# A nanobody against a Uma2 family endonuclease

A glutamate projects from a helix of the target, a Uma2 family endonuclease from Chromatiaceae, flanked by nonpolar side chains and a nearby loop. A nanobody facing this site was edited stepwise, each mutant being made from the running best and compared with it. All structures and outcomes here were computed, and none was measured.

Target: MQWSEVIADTTLADLPYKIEMNEWGKIEMSPATNFHSGLQMEIAVLLRELLKDGKSYAEISIETAKNVKVADVVWASNQFLSQYGLETPYHVAPEICVEVMSPSNTEREMLMKTELYLERGAQEVWICLATGQLRFFTSAGQQTHSPLCPDFPTVIQP

Starting binder: QVQLQESGGGLVQAGDSLRLSCTTSGSTFSDLSMGWFRQAPGEEREFGASISFVGRTNYADSVKGRFTISRDNAKNTVYLQMNSLKAEDTAVYYCAASLGIANRDSEYYDYWGQGTQVTVSS

Modelled complex:
């Protein structure tokens, strides 16, 4: 199943789930909590405030080695946006990709997504734990702070 | 459960080349990220090289340009090609596997082999 078919399927429209595809071409649906949505929004807002030469977006689809994944938050530079626009899905990951953990996720799943986004060109992948604690990853491994956004706090509240 | 078995270690002279292999069983190899670590006597285990399940590689500065990590998913095997060996490369070399990310930090690897000795005489 292609992502264009998923986007066009009216039975999937307006469902209260995050929709992704697995490596076998099947749809995966993840319900979101209000707490998860709050963390996601706070991260997106603060990224926009701290990094002025780009924009933050929520729920961005990215084609990966394991099919289309949807990053909870991205930050994309003005240069990235001038080159790729808002194409759906992206085939190159924006510079910062953020995943917010939900009760249905494991650390293993988040680390797998981290690798997928890095392979598609992300400079940083962030994992926000359910506590609001952030972990920052680059191709060199985990960092204590974001290299692109060093003023971003290591703990965030919804 | 993942089982790892290293091979290819031995005694060589400085300037020589050596290829280590690590064969996996028990889990789908194509989902594993793999690393090579090494430990000299009395020292802490240190990162050598890693290759992720999608083929992204990373190298310690001390081996970059001399060592090459590669994988063959059909054979469930990761390789470490070691060229221009130096006396300071003498160590036990450990293969490690992670379900997910390839990392320089050993704490991200859940499965470890028994190690293979590499000795480089000067």
């Amino acid at each position: 199943m292609q992502w264009s078919e998923v986007i066009a399927d009216t039975t999937l429209a307006d469902l209260p789930y995050k929709i992704e595809m697995n490596e076998w071409g099947k749809i995966e649906m993840s319900p979101a909590t209000n707490f998860h949505s709050g963390l996601q929004m706070e991260i997106a807002v603060l990224l926009r405030e701290l990094l002025k030469d780009g924009k933050s977006y929520a729920e961005i689809s990215i084609e990966t080695a394991k099919n289309v994944k949807v990053a909870d938050v991205v930050w994309a530079s003005n240069q990235f946006l001038s080159q790729y626009g808002l194409e759906t899905p992206y085939h190159v990951a924006p510079e910062i990709c953020v995943e917010v953990m939900s009760p249905s996720n494991t650390e293993r799943e988040m680390l797998m997504k981290t690798e997928l986004y890095l392979e598609r060109g992300a400079q940083e992948v962030w994992i926000c734990l359910a506590t609001g604690q952030l972990r920052f990853f680059t191709s060199a491994g985990q960092q204590t702070h974001s290299p692109l956004c060093p003023d971003f706090p290591t703990v965030i509240q919804p | 459960q993942v089982q790892l078995q290293e091979s290819g270690g031995g005694l060589v002279q400085a300037g020589d080349s050596l290829r280590l292999s690590c064969t996996t069983s028990g889990s789908t190899f194509s989902d594993l990220s793999m690393g090579w670590f090494r430990q000299a006597p009395g020292e802490e285990r240190e990162f050598g090289a890693s290759i992720s399940f999608v083929g992204r590689t990373n190298y310690a500065d001390s081996v970059k340009g001399r060592f090459t990590i590669s994988r063959d998913n059909a054979k469930n095997t990761v390789y470490l090609q070691m060229n221009s060996l130096k006396a300071e490369d003498t160590a036990v070399y450990y293969c490690a596997a992670s379900l997910g990310i390839a990392n320089r930090d050993s704490e991200y690897y859940d499965y470890w082999g028994q190690g293979t000795q590499v000795t480089v005489s000067s």

Residues are numbered sequentially along each chain, with no antibody scheme. The glutamate is target E115, and all edits are to the binder.

## F53H/R56N

In CDR2, F53 lay against target K66, M112, E115 and L116, while R56 formed a salt bridge with E115 and touched L118. Predicted binding under F53H/R56N was severely impaired. No reliable pose emerged, and either the lost charge or the more polar ring could have been responsible.

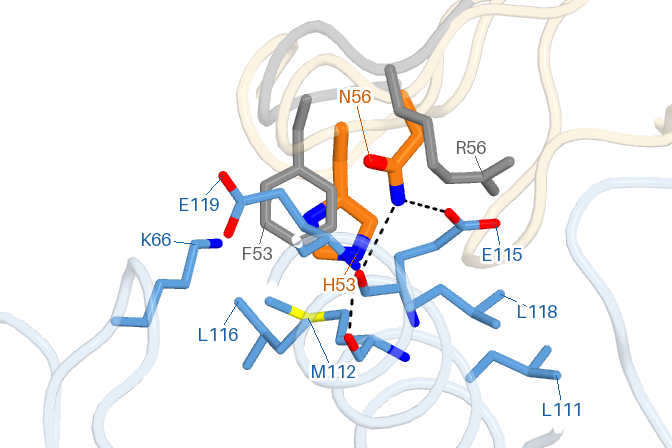
F53H/R56N near target M112, E115 and L118; close-ups show old side chains gray, new ones orange and target residues blue. Only one of the repeated predictions is pictured each time, with dashes for its possible hydrogen bonds; the text counts only contacts that most of the models share.

## S52A/R56D/N58D

Binder S52 and R56 both engaged target E115, and N58 hydrogen-bonded to the backbone of target S139. The computed effect of S52A/R56D/N58D was highly detrimental. The binder could not be placed confidently, plausibly because acids had arrived near a glutamate stripped of its partners.

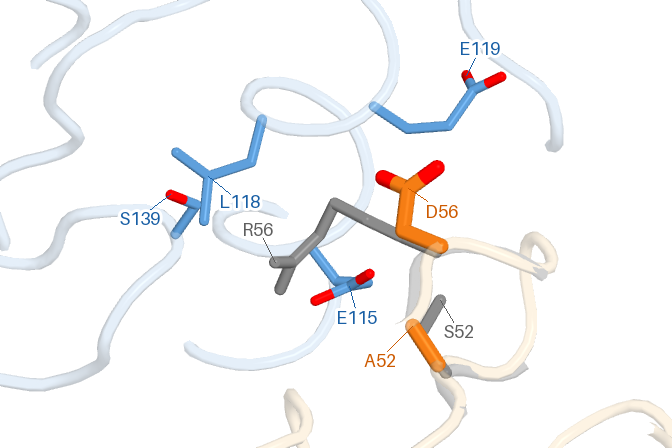
R56D and S52A, laid onto the earlier pose, near target E115 and S139.

## R104V

In CDR3, R104 rested on target A140. Following R104V, the modelled complex showed essentially unchanged binding. Valine kept that contact, suggesting that the charge contributed little.

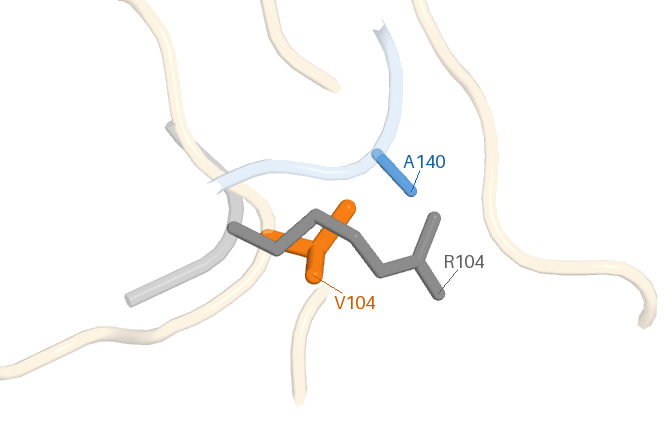
R104V beside target A140.

## R56Y

This mutant replaced only R56, the binder's salt-bridge partner for target E115. Predicted binding was greatly diminished, with no dependable pose. Tyrosine can pack and donate a hydrogen bond, but apparently could not stand in for a long, flexible cation.

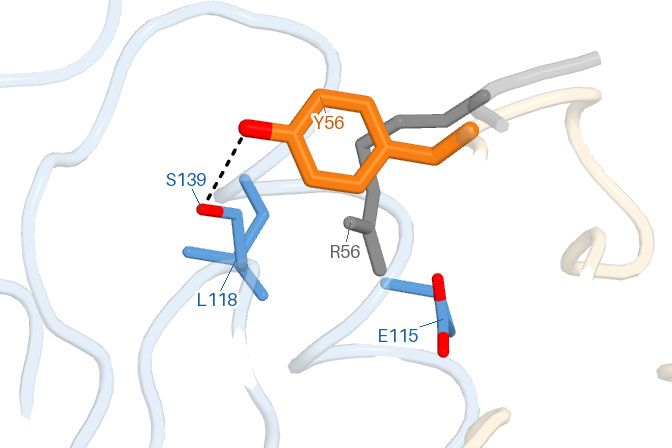
R56Y near target E115, L118 and S139.

## F53M/I101L

Binder F53 covered the target helix around M112, and I101 in CDR3 lay against target L111, T114 and F137. The prediction for F53M/I101L was a probable wash. M53 retained only E115, whereas L101 kept isoleucine's partners and added E115. Gains and losses elsewhere may also have balanced, and neither edit was kept.

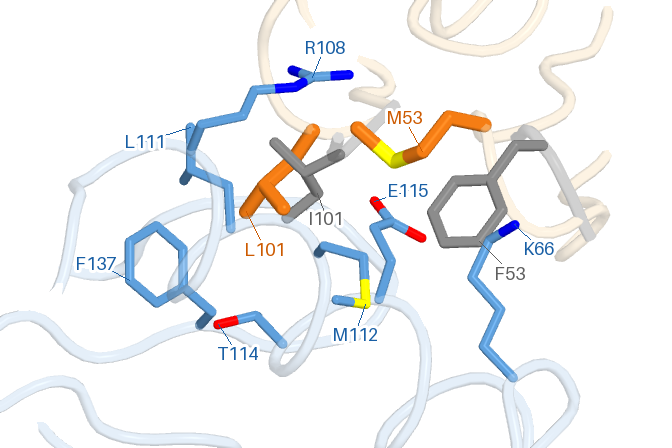
I101L and F53M near target L111, M112, E115 and F137.

## L99D

Binder L99, in CDR3, leaned on target R108. With L99D, the modelled grip stayed about as it was. Aspartate touched R108 without forming a salt bridge, and binder I101 lost target F137. Nearby opposite charges evidently did not guarantee a gain.

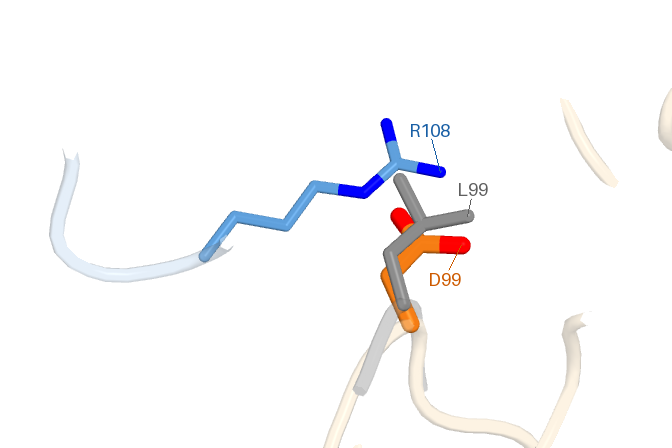
L99D beside target R108.

## D31K/R56Y/N103H

In CDR1, D31 paired with target K66 but sat near the like-charged E23. Binder R56 held target E115, and N103 grazed F137, G141 and Q142. Predicted binding under D31K/R56Y/N103H was badly impaired, and the pose was uncertain. R56Y had done as much alone, so little could be learned about its companions.

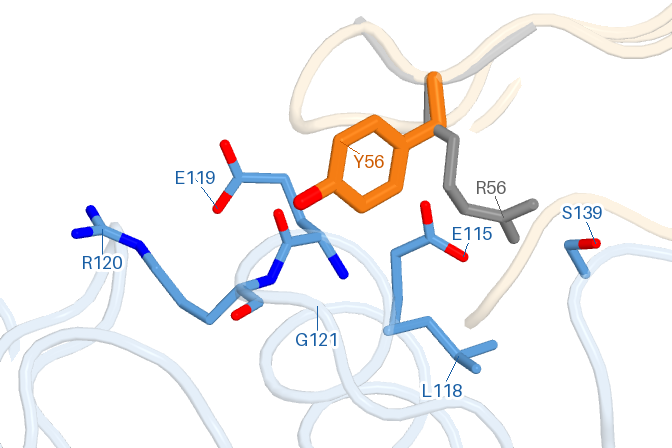
R56Y, laid onto the earlier pose, near target E115, L118 and E119.

## G100R

Binder G100, in CDR3, only brushed target L111, M112 and E115. The computed effect of G100R was strongly detrimental, leaving no credible pose. There was probably no room for arginine so close to the helix, or the loop needed glycine's backbone freedom.

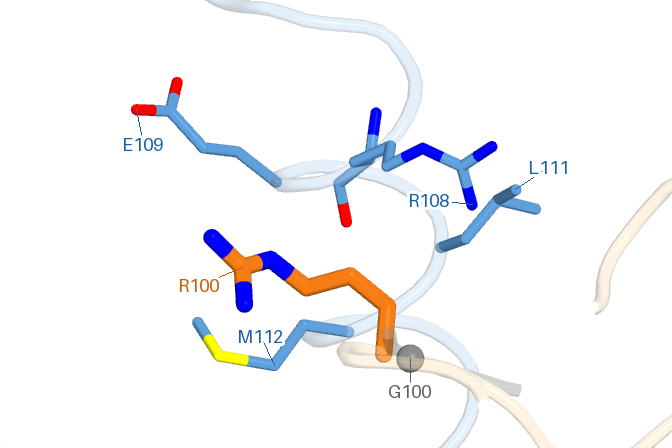
G100R near target R108, L111 and M112.

## F53A/V54D/R56Q

Binder F53 and R56 flanked V54, which touched target E115 and E119. Following F53A/V54D/R56Q, the model indicated much weaker binding and no settled pose. Removing a ring, placing an acid beside glutamates and deleting the salt bridge were all plausible causes.

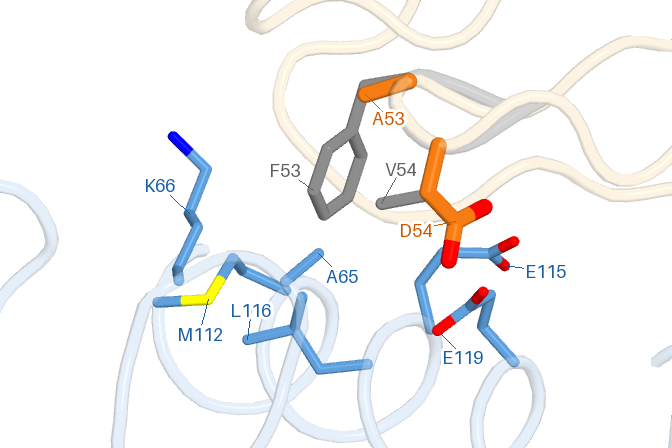
F53A and V54D, laid onto the earlier pose, near target M112, E115 and E119.

## V54N/R104V

Binder V54 contacted target E115 and E119, and R104 contacted A140. Predicted binding of V54N/R104V was greatly enhanced, and it became the running best. N54 lay against target M112 and E115, while V104 added a backbone-to-backbone hydrogen bond with A140. Binder F53 shifted toward target L111, and both F53 and D31 left K66. Since R104V alone had been neutral, V54N probably drove this reseating, though the edits may have cooperated.

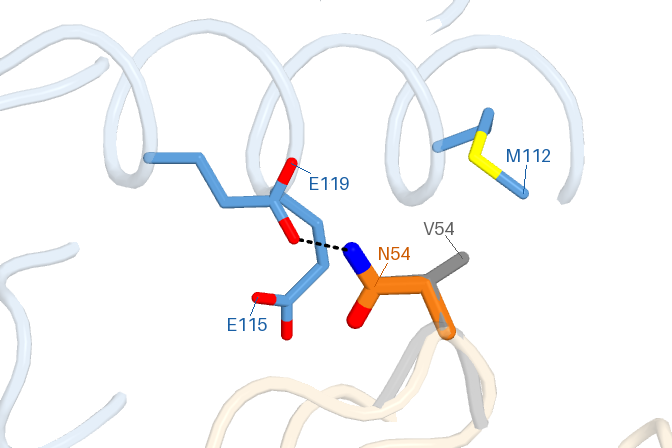
V54N near target M112, E115 and E119, with the old binder laid onto the new pose.

## D31L/F53I/V104R

The backbone of binder D31 now hydrogen-bonded to target R108, F53 covered L111, M112 and E115, and V104 held A140. For D31L/F53I/V104R, the prediction was probable severe impairment. No trustworthy pose remained to show which of these changes mattered.

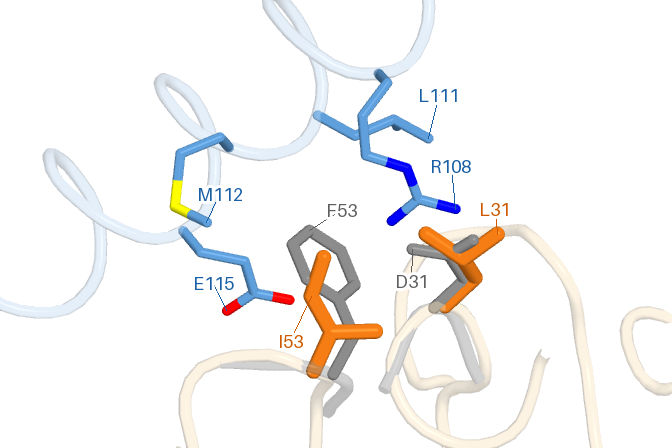
F53I and D31L, laid onto the earlier pose, near target R108, L111 and M112.

## N54I

Binder N54 touched target M112 and E115. N54I tightened the modelled grip and was carried forward. Isoleucine kept both contacts and reached L116 and E119. Binder R56 also gained E119, and the backbone of binder A102 hydrogen-bonded to E115. Isoleucine probably spanned this stretch of helix better than the shorter valine or asparagine.

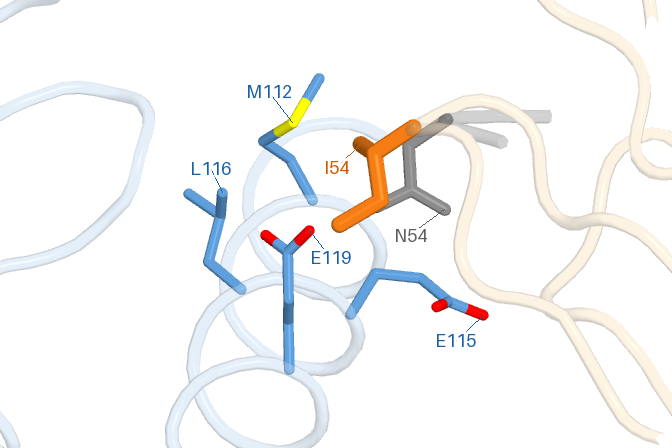
N54I against target M112, E115, L116 and E119.

## S30D/D31Q/F53D

Binder S30 skimmed target R108, D31 now formed a salt bridge with it, and F53 covered R108, L111, M112 and E115. Predicted binding under S30D/D31Q/F53D was sharply impaired. D30 made no lasting contact, and Q31 stayed on R108 without the charge pair. D53 bridged to R108 but gave up the ring's packing, a trade that may have been costly.

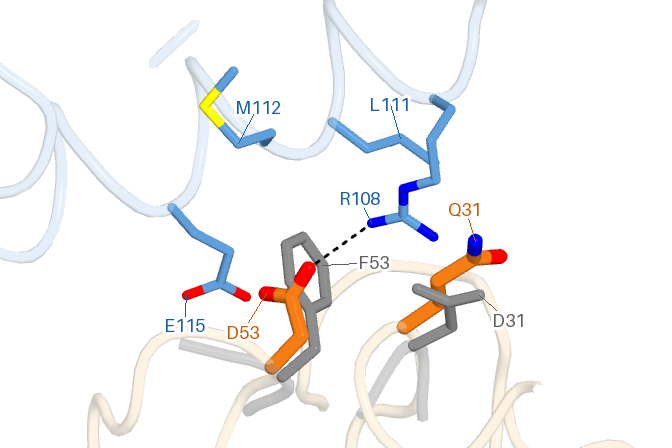
F53D and D31Q near target R108, L111, M112 and E115.

## D31P/I54L

Binder D31 held target R108 through side chain and backbone, while I54 stretched from target M112 to E119. The computed effect of D31P/I54L was very detrimental. P31 scarcely reached R108, and L54 retained only E115 and L116. Proline lacks both a charge and a backbone NH, and leucine branches differently, so either edit could have spoiled the fit.

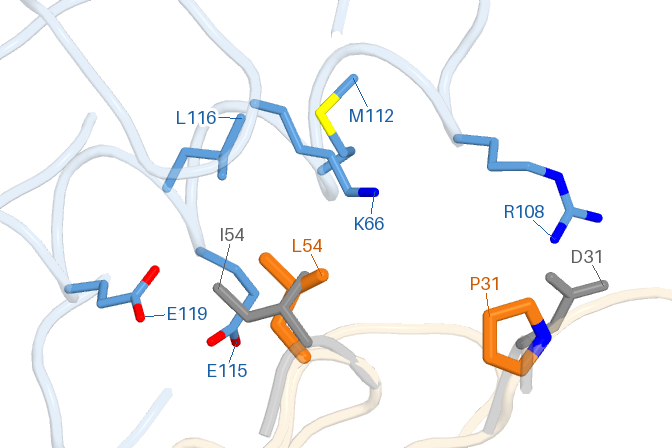
I54L and D31P near target R108, M112, L116 and E119.

## L99S/N103S/Y108A

In CDR3, L99 now only grazed target R108 and L111. Binder N103 touched target G141 and hydrogen-bonded to the Q142 backbone, and binder Y108 rested on Q142. Following L99S/N103S/Y108A, the complex showed improved predicted binding, and all three edits were kept. S103 hydrogen-bonded to the backbone of target A140, S99 remained marginal, and A108 had no steady contact. Smaller side chains may have let the loop settle, but the contacts did not clearly explain the gain.

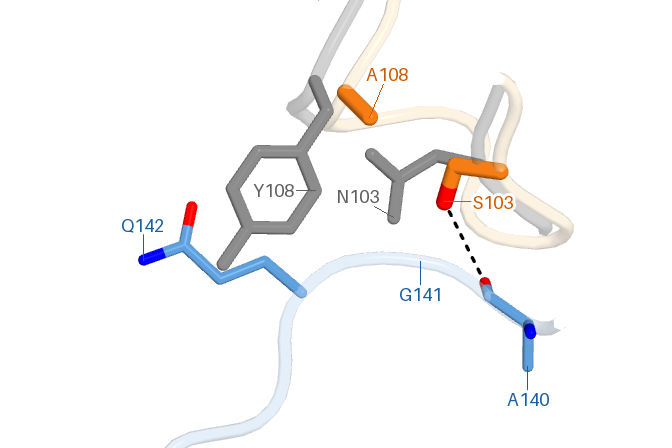
N103S and Y108A near target A140, G141 and Q142.

## S103I

Binder S103 hydrogen-bonded to the backbone of target A140. Predicted binding of mutant S103I was greatly diminished. Isoleucine touched A140 and G141 but could not replace that bond. Binder R56 also lost a hydrogen bond to target S139, and I101 left G141. The exposed backbone here seemed to prefer a small polar partner.

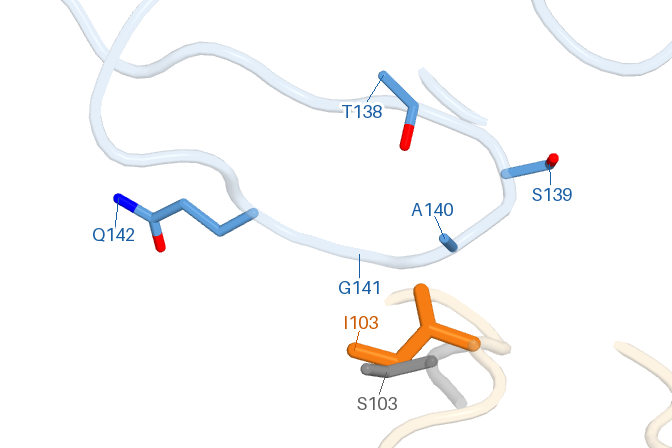
S103I beside target S139, A140 and G141.

## R56Q/V104A

Binder R56 engaged target E115, L118, E119 and the S139 backbone, while V104 held A140. R56Q/V104A was computed to be a probable large impairment. Q56 still touched both glutamates but made no salt bridge, A104 merely brushed S139, and binder S52 lost its hydrogen bond to E115. The polar network appeared to loosen on both helix and loop.

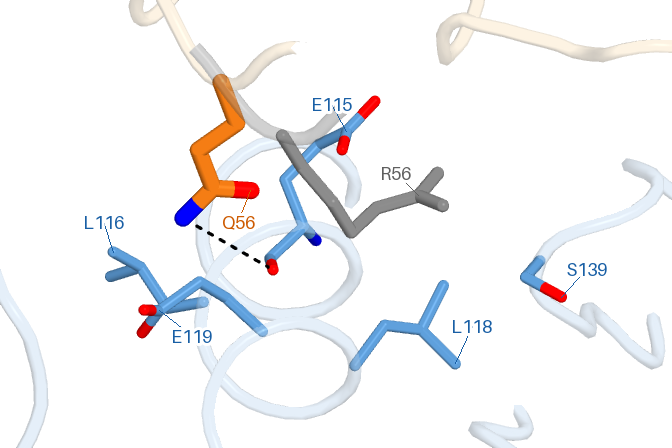
R56Q near target E115, L118, E119 and S139.

## S52D/R56K

Binder S52 hydrogen-bonded to target E115, alongside the R56 salt bridge. S52D/R56K greatly loosened the predicted grip, and no convincing pose was found. Aspartate may have repelled E115, and lysine, though positive, offers fewer hydrogen bonds than arginine. The two effects could not be separated.

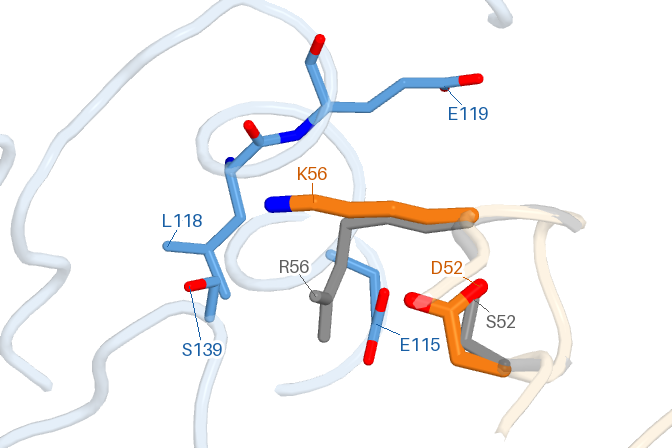
R56K and S52D, laid onto the earlier pose, near target E115 and S139.

## The resulting design

The overall best carried V54I/L99S/N103S/R104V/Y108A. Its predicted binding was far better than that of the start, with a confidently modelled interface.

Final binder: QVQLQESGGGLVQAGDSLRLSCTTSGSTFSDLSMGWFRQAPGEEREFGASISFIGRTNYADSVKGRFTISRDNAKNTVYLQMNSLKAEDTAVYYCAASSGIASVDSEAYDYWGQGTQVTVSS

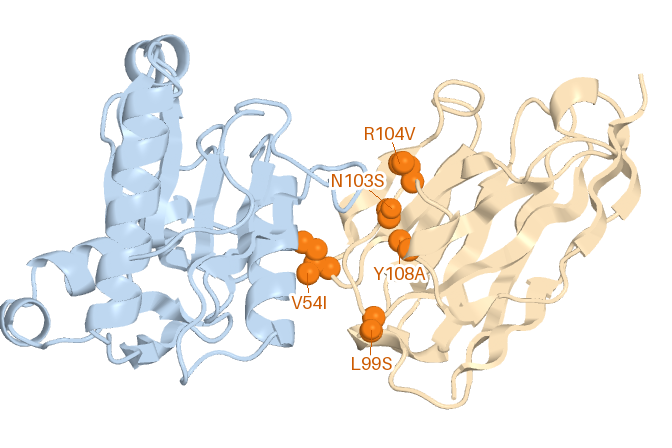
The final complex, target pale blue and binder pale orange, with side chains that differ from the start as orange spheres.

## What this target wants

The predictions favored surrounding target E115 with polar partners: arginine at binder position 56, serine at 52 and the backbone of 102. Every mutant lacking R56 fared far worse, although only tyrosine was tried alone.

Around that center, they favored nonpolar cover from binder F53, I54 and I101 over target L111, M112, L116 and F137, with binder D31 pairing with target R108. The backbone of the target loop at S139 and A140 was best met by hydrogen bonds from binder R56, N58, S103 and the main chain of V104. Binder position 99 was tolerant, and the tyrosine at 108 was dispensable in the one combination tried.

The predictions argued against losing R56, putting a large residue at 100 or a bulky hydrophobe at 103, and, on the weaker evidence of combined edits, adding acids to CDR2.